Target, an HTH arsR-type domain-containing protein from Chloroflexota (possibly a single domain of it): MTSATRKPTNVSMDESIKALLQSKVNSFIKWDLVRFFHDTPHAKDTADNIARYIGRDLRTVEHELESLVESDILLVERVSDMSVYYLINDSPTRELIHRFMEACHDRNFRVKVINQVIQAMQFSPRHDF

Starting nanobody (VHH): QVQLVESGGGLAQAGGSLRLSCAASGRTFSIELIAWFRQPPGKEREFVAAGFWRIDITYYADSVKGRFTISRDNAKNTVYLQMNSLKPEDTAVYYCAALVEDERGYPASFAYWGQGTQVTVSS

A model of the two together, with the target as the first chain:
């Protein structure tokens, strides 16, 4: 770190988490998907099944899954004519997601996340809800 | 778990006003935030406004800022959308949706939606 001061003792939104939310986990559906894969880290499944598990529309979940692949949160593998999605096996990324999920237990942190995600929704040409 | 029912839609003239209601029932203690969305004819659903269930923080889409106001009545578990200075482009089906926390304390996403209420603004 060249210019930033951190406060490691508070549940705060550090620079890595801010970057995660700004460009990668920037919708409520993506937040749900990241939680799903964090909680079931061996999950490897189709968009149809994942949408069913989290109770969301298939078309919307499919778009958000592809976005998470593009941002290196998920990987995709083709099995016959089907795409299956699973959490990237990158230790720094998994640790970042874990820190984010742990911080989400704090209500004040969740309010900050909601604020960031709603801001992203207002300026995105895509309205993925 | 949570049920949402919209009401208050109808026909309005340009420049007029309407107030929508979103009545919540069931496990309302789990609600983090209520949001209003709308789906104009032939278009995709878009964000309108949102407010936290327990704190006085609200959000508005740029297209409605200064014209629409979200408010709540905690005693009635109801959220309102006051729509003033209505324009023909405000014509849409309006939905309320709830962002809820689950037993782990996370928001689950907008998992609960009302059936929608039609707002039609004529010129």

The site was largely helical. It combined a hydrophobic surface (target F28, W31, V111, I114, I118 and F129) with charged residues (target D32, R35, R56, R107 and R110). The starting binder met it with all three CDR loops and part of its framework. Numbering runs sequentially along each chain and follows no antibody scheme. Nothing was measured in the lab: the structures and the effects of the changes were all computed.

## Round 1: positions 32 and 106

The changes were E to Y at position 32 (CDR1) and Y to K at position 106 (CDR3). E32 had formed salt bridges with target R107 and R110, and Y106 had rested against target R35, M101, C104 and H105. The predicted consequence for complex formation was essentially none, and the starting design stayed. The binder repositioned, with Y32 against target V111 and I114 and K106 only grazing target R35. New hydrophobic contact may have offset the losses.

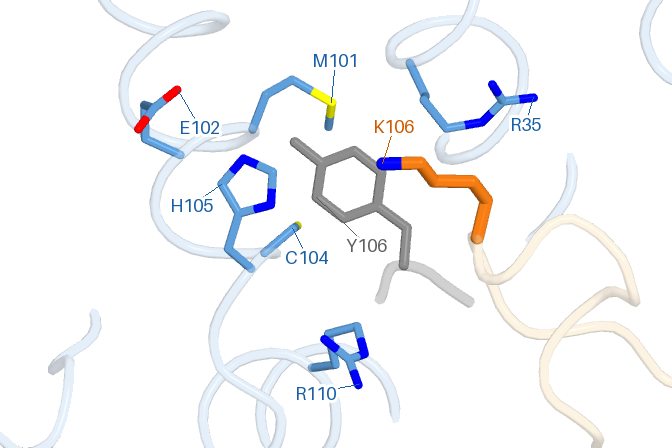
Y to K at position 106 near target R35, M101, C104 and H105, with the old side chain gray, the new one orange and target residues blue. These views use one predicted model apiece and draw its polar contacts as dashes; a bond that most other predictions lack is treated as absent in the text.

## Round 2: positions 52, 55 and 107

This round made F to L at position 52 and I to E at position 55 (both CDR2), plus P to G at position 107 (CDR3). F52 had covered target V111 and I114, I55 target V111, and P107 target W31 and R110. Predicted binding hardly changed, and the changes were not kept. All three replacements touched the target only lightly, so the contacts did not explain the tolerance.

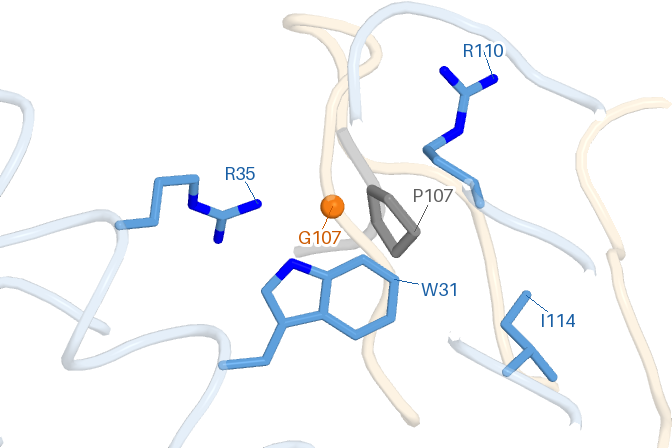
P to G at position 107, with target W31, R35, R110 and I114.

## Round 3: positions 102, 105 and 107

CDR3 received D to W at position 102, G to W at position 105 and P to D at position 107. D102 had paired with target R35, the G105 backbone had hydrogen-bonded to target R110, and P107 had touched target W31 and R110. With these applied, the association was predicted to weaken. W102 reached target R110 and W105 lay against target R35, M101, C104 and H105, while D107 made little contact. The added bulk probably did not repay the lost salt bridges, including that from binder E32 to target R110.

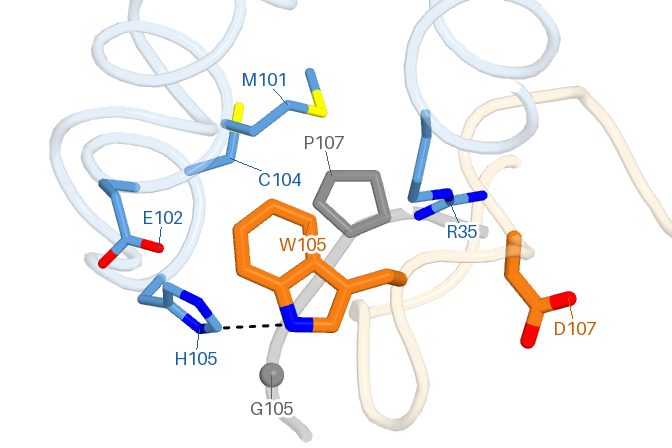
G to W at position 105 and P to D at position 107 near target R35, M101 and H105, with the old binder overlaid on the new pose.

## Round 4: positions 33, 50, 102 and 109

The changes were L to F at position 33 (CDR1), A to N at position 50 (CDR2), D to S at position 102 and S to K at position 109 (CDR3). L33 had touched target I118, which A50 only brushed. D102 had paired with target R35, and S109 had touched target F28 and hydrogen-bonded to target D32 and R56. This version was expected to bind worse. F33 added contact with target I114, but N50 added little and S102 lost touch. K109 put a positive charge beside target R56, a plausible source of repulsion.

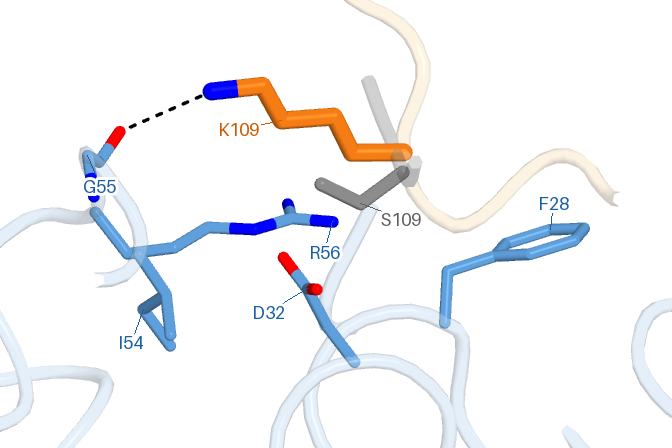
S to K at position 109, with target F28, D32 and R56.

## Round 5: positions 54, 55 and 99

Next came R to S at position 54 (CDR2), I to E at position 55 and L to F at position 99 (CDR3). R54 had sat near the like-charged target R107, I55 against target V111, and L99 against target F28 and I114. The computed effect on complex formation was a loss. S54 skimmed target R107, E55 formed a salt bridge with it, and F99 added target W31. These favorable-looking contacts left the loss unexplained.

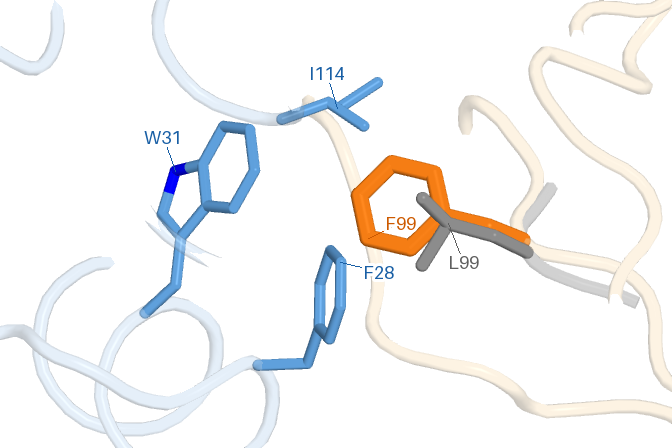
L to F at position 99, with target F28, W31 and I114.

## Round 6: positions 52 and 54

CDR2 took F to V at position 52 and R to K at position 54. F52 had spanned target V111 and I114, and R54 had been close to target R107. The pair hurt predicted binding. V52 reached only target V111, K54 had no stable contact, and binder Y59 lost its hydrogen bond to target N115. Valine may have been too short for this hydrophobic patch.

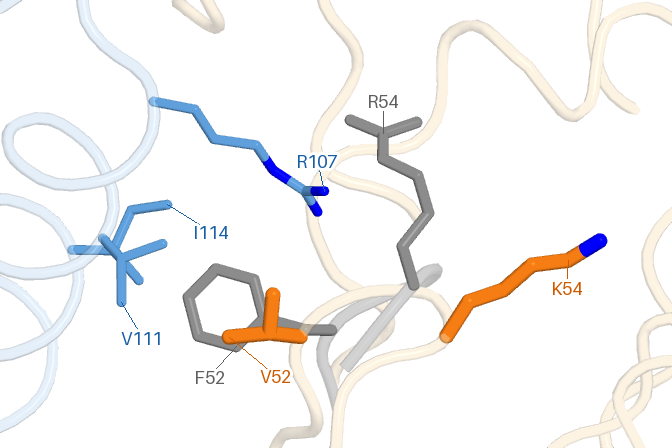
F to V at position 52 and R to K at position 54, with target R107, V111 and I114.

## Round 7: positions 54, 99 and 111

This round combined R to S at position 54, L to F at position 99 and A to Y at position 111 (CDR3). R54 had neighbored target R107, L99 had touched target F28 and I114, and A111 had no lasting contact. Together they were expected to loosen the interaction. S54 hydrogen-bonded to target R107, F99 again added target W31, and Y111 met target R56, while binder F47 lost target Q122. The overlap with round 5 cast suspicion on S54 or F99 without separating them.

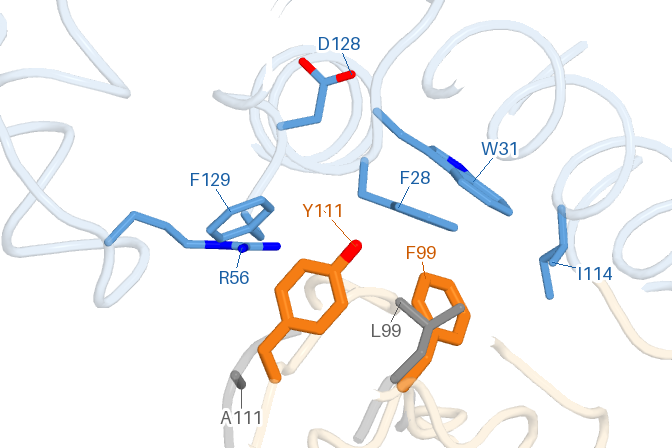
L to F at position 99 and A to Y at position 111, with target F28, W31, R56 and I114.

## Round 8: positions 32, 104 and 106

The changes were E to M at position 32, R to Y at position 104 (CDR3) and Y to D at position 106. E32 had paired with target R107 and R110, R104 had bonded to target D39 and H105, and Y106 had lain against target R35, M101, C104 and H105. The resulting binder was predicted to bind less well. M32 found target I114, but Y104 was disengaged and D106 made only glancing contacts. Giving up salt bridges and aromatic packing together probably cost too much.

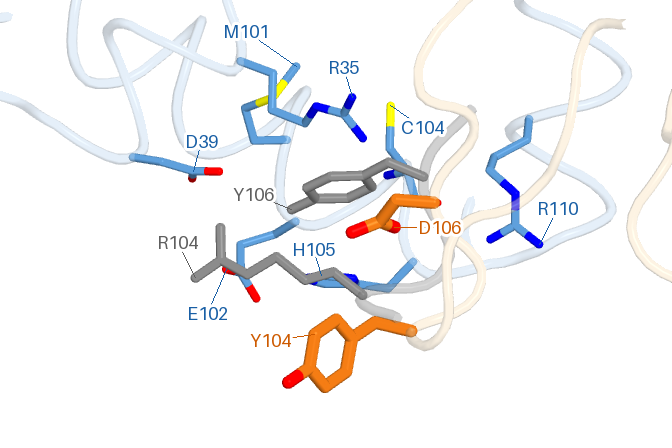
Y to D at position 106 and R to Y at position 104, with target R35, D39, C104 and H105.

## Round 9: positions 59 and 101

Here the changes were Y to G at position 59 (CDR2) and E to D at position 101 (CDR3). Y59 had touched target I118 and hydrogen-bonded to target N115, and E101 had paired with target R107 and R110. The modelled outcome for the complex was about the same, so the starting design remained. G59 barely reached the target, and D101 kept only target R110. Binder A50 and F52 picked up target I118 and N115 respectively, perhaps covering for the missing ring.

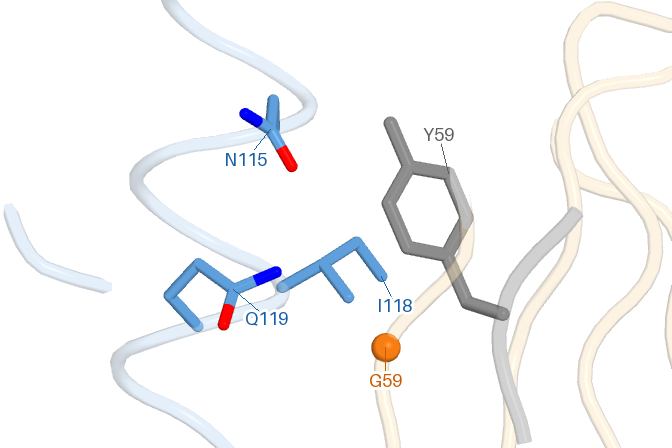
Y to G at position 59, with target N115, I118 and Q119.

## Round 10: positions 54, 99 and 107

This round made R to N at position 54, L to R at position 99 and P to G at position 107. R54 had been near target R107, L99 against target F28 and I114, and P107 against target W31 and R110. The set helped predicted binding and became the best design so far. N54 had no steady partner, R99 lay along target W31 and I114, and the G107 backbone hydrogen-bonded to target R35. Relief of charge repulsion or a more flexible CDR3 may have contributed, though neither S54 nor G107 had brought a gain in earlier combinations.

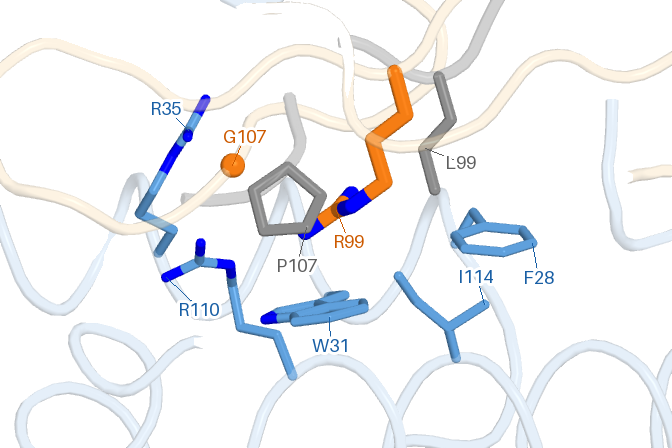
P to G at position 107 and L to R at position 99, with target F28, W31, R35 and I114.

## Round 11: positions 54, 55, 103 and 110

The new design received N to R at position 54, I to E at position 55 and, in CDR3, E to P at position 103 and F to S at position 110. N54 and E103 had lacked stable contacts, I55 had touched target V111, and F110 target F28. With these applied, binding was predicted to strengthen, and all were carried forward. R54 returned beside target R107, now with E55 forming a salt bridge to that arginine. P103 made no steady contact, and S110 brushed target D32 and R56. Binder L33 and A35 gained target F129, possibly because removing the ring at 110 made room.

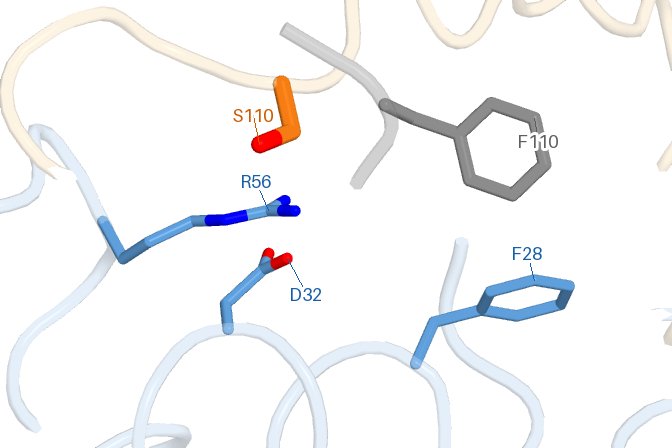
F to S at position 110, with target F28, D32 and R56.

## Round 12: positions 52 and 110

The changes were F to N at position 52 and S to A at position 110. F52 had covered target V111 and I114, and S110 had lightly touched target D32 and R56. This variant was expected to bind far worse than the best design so far. The binder shifted, N52 hydrogen-bonded to target N115, A110 lost contact, and binder E55 lost its salt bridge. A polar amide was probably a poor match for the hydrophobic patch, though losing the serine hydroxyl may also have mattered.

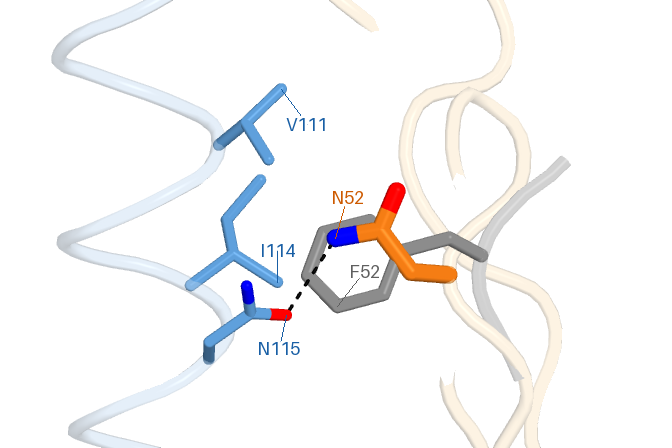
F to N at position 52 near target V111, I114 and N115, with the old binder overlaid on the new pose.

## Round 13: positions 52 and 102

Next came F to I at position 52 and D to T at position 102. F52 had rested on target V111 and I114, while D102 by now only grazed target R35. The predicted consequence for complex formation was a gain, making this the best design so far. I52 kept both hydrophobic partners, and T102 had no steady contact. Binder E32, L33 and Y106 gained target I114, F28 and R52 respectively. Isoleucine may have filled the patch while letting its neighbors settle closer.

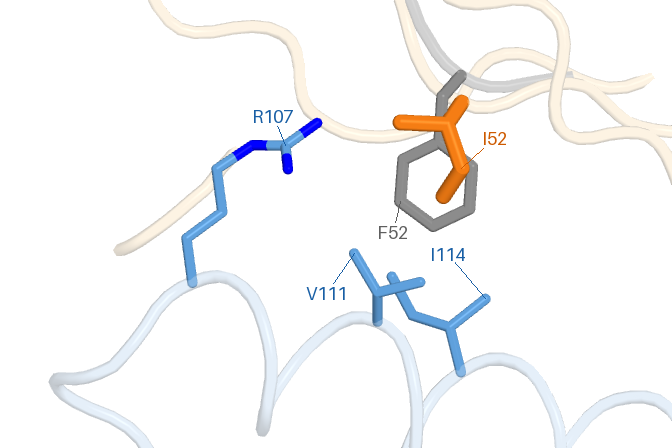
F to I at position 52, with target R107, V111 and I114.

## Round 14: positions 32 and 107

This round made E to Q at position 32 and G to M at position 107. E32 had touched target I114 and paired with target R110, and G107 had shared a backbone hydrogen bond with target Y53. The changes were detrimental to predicted binding. Q32 barely reached target R110, and M107 leaned on target Y53 while binder Y106 lost target R52 and Y53. Both the missing charge and crowding in the loop were plausible causes.

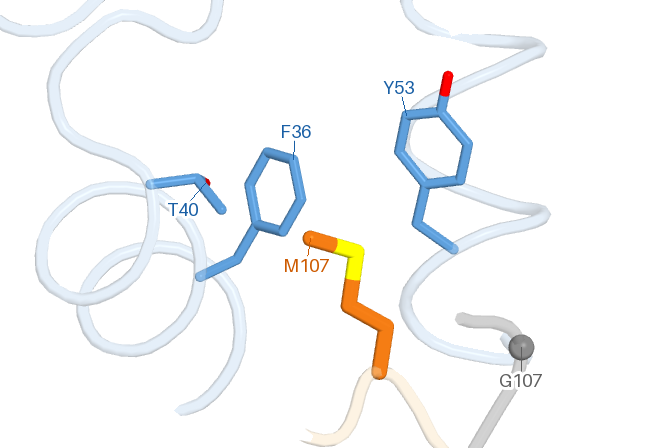
G to M at position 107 near target F36, T40 and Y53, with the old binder overlaid on the new pose.

## Round 15: positions 52, 108 and 110

The changes were I to G at position 52, A to I at position 108 (CDR3) and S to F at position 110. I52 had covered target V111 and I114, A108 had skimmed target Y53, I54 and G55, and S110 had hydrogen-bonded to target D32 and R56. Once these were applied, the association was predicted to weaken sharply. The binder moved, G52 lost contact, I108 only brushed target D32, and F110 returned to target F28 as binder L33 lost target F28 and F129. Stripping position 52 while enlarging CDR3 residues probably spoiled the fit.

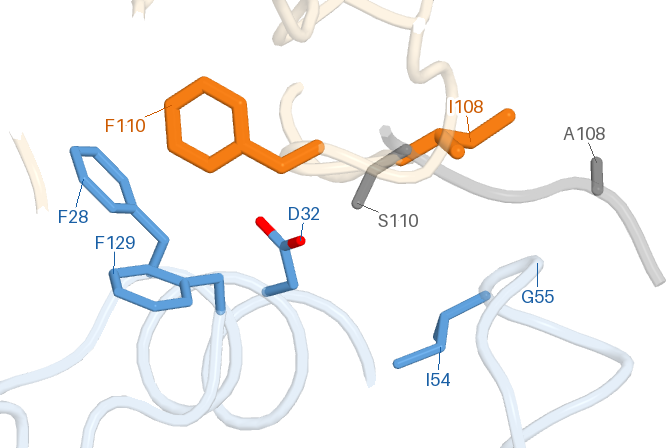
S to F at position 110 and A to I at position 108 near target F28, D32 and F129, with the old binder overlaid on the new pose.

## Round 16: positions 106 and 109

CDR3 took Y to F at position 106 and S to G at position 109. Y106 had lain against target R52 and Y53, and S109 had hydrogen-bonded to the backbone of target G55. The binder carrying both was expected to bind worse. F106 moved to target W31 and R35, G109 made a backbone hydrogen bond with target I54, and binder G107 lost its bond to target Y53. One or both hydroxyls may have helped hold the loop in place.

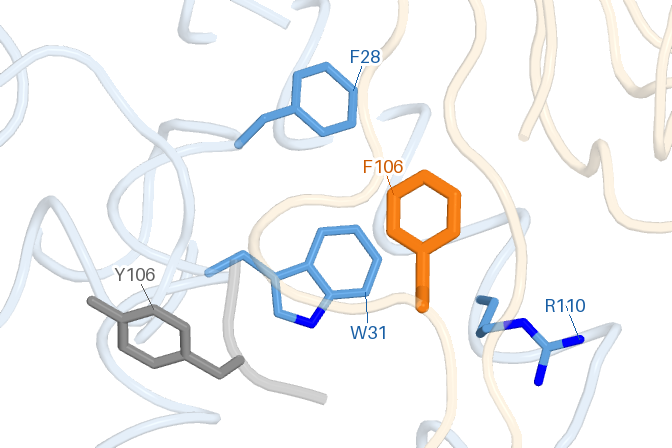
Y to F at position 106 near target F28, W31 and R110, with the old binder overlaid on the new pose.

## Round 17: positions 102 and 108

The changes were T to D at position 102 and A to V at position 108. T102 had no stable contact, and A108 had only brushed target Y53, I54 and G55. The computed effect on the complex was a large loss. Neither replacement engaged the target firmly, binder F37 and R45 lost target D128, and binder Y106 lost target R52. Taken with round 15, this suggested that branched side chains fitted poorly at 108, although the contacts showed no clear cause.

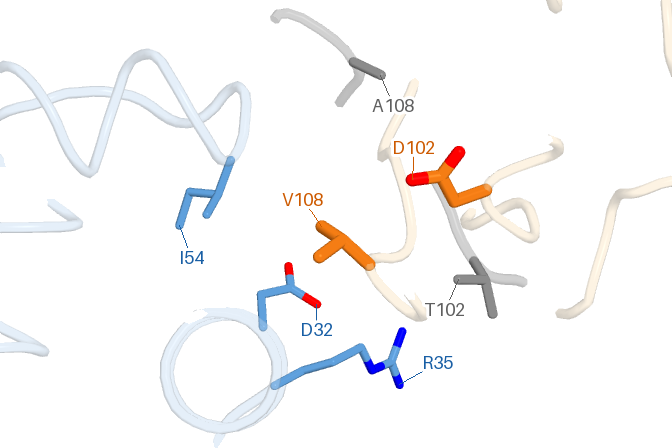
A to V at position 108 and T to D at position 102 near target D32, R35 and I54, with the old binder overlaid on the new pose.

## Round 18: positions 32 and 99

This round made E to Q at position 32 and R to K at position 99. E32 had paired with target R110 and touched target I114. R99 had lain against target F28 and F129 and paired with target D32, despite nearby target R35 and R56. The pair hurt predicted binding badly. The binder shifted, Q32 only grazed target R110, and K99 kept the aromatic contacts but not the salt bridge. Since Q32 had accompanied a smaller loss in round 14, lysine was probably a poor substitute for arginine here.

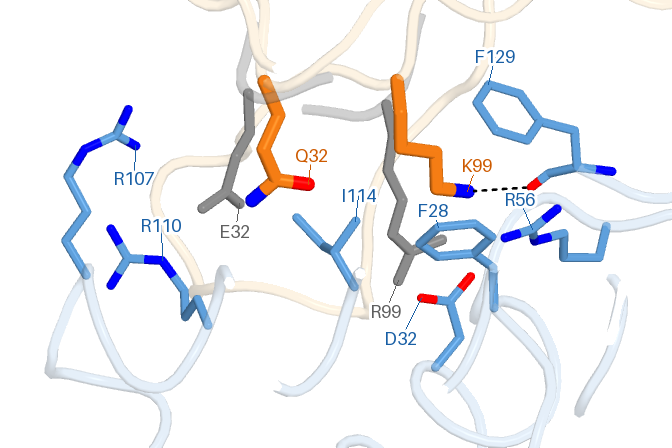
R to K at position 99 and E to Q at position 32, with target F28, D32, R110 and F129.

## What the predictions favored

The best design overall came from round 13: QVQLVESGGGLAQAGGSLRLSCAASGRTFSIELIAWFRQPPGKEREFVAAGIWREDITYYADSVKGRFTISRDNAKNTVYLQMNSLKPEDTAVYYCAARVETPRGYGASSAYWGQGTQVTVSS

It differed from the start by I52, E55, R99, T102, P103, G107 and S110. Its modelled interface was confident, and it was predicted to bind far better than the starting design.

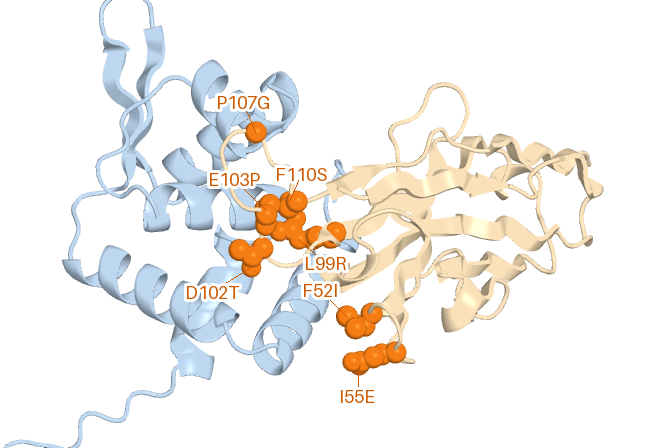
The final complex, with the target pale blue, the binder pale orange and side chains that differ from the start as orange spheres.

No change was tested alone, so individual preferences remained inferences. The predictions favored a sizeable hydrophobic residue at binder position 52, facing target V111 and I114, with isoleucine in the best design. Binder L33, A35, F37, F47, Y59 and W113 covered much of the remaining hydrophobic surface, including target F28, I118, M121 and F129.

Around that core they favored complementary charges: binder E32 with target R110, E55 with target R107, R99 with target D32, and R45 with target D128. In CDR3, they favored Y106 against target R52 and Y53, followed by the small residues G107, A108, S109 and S110, with the glycine backbone and the serines supplying hydrogen bonds.

The choices to avoid, judging by the predicted losses they accompanied, were a small or polar residue at 52, glutamine or methionine at 32, phenylalanine or lysine at 99, and bulkier side chains at 107 through 110.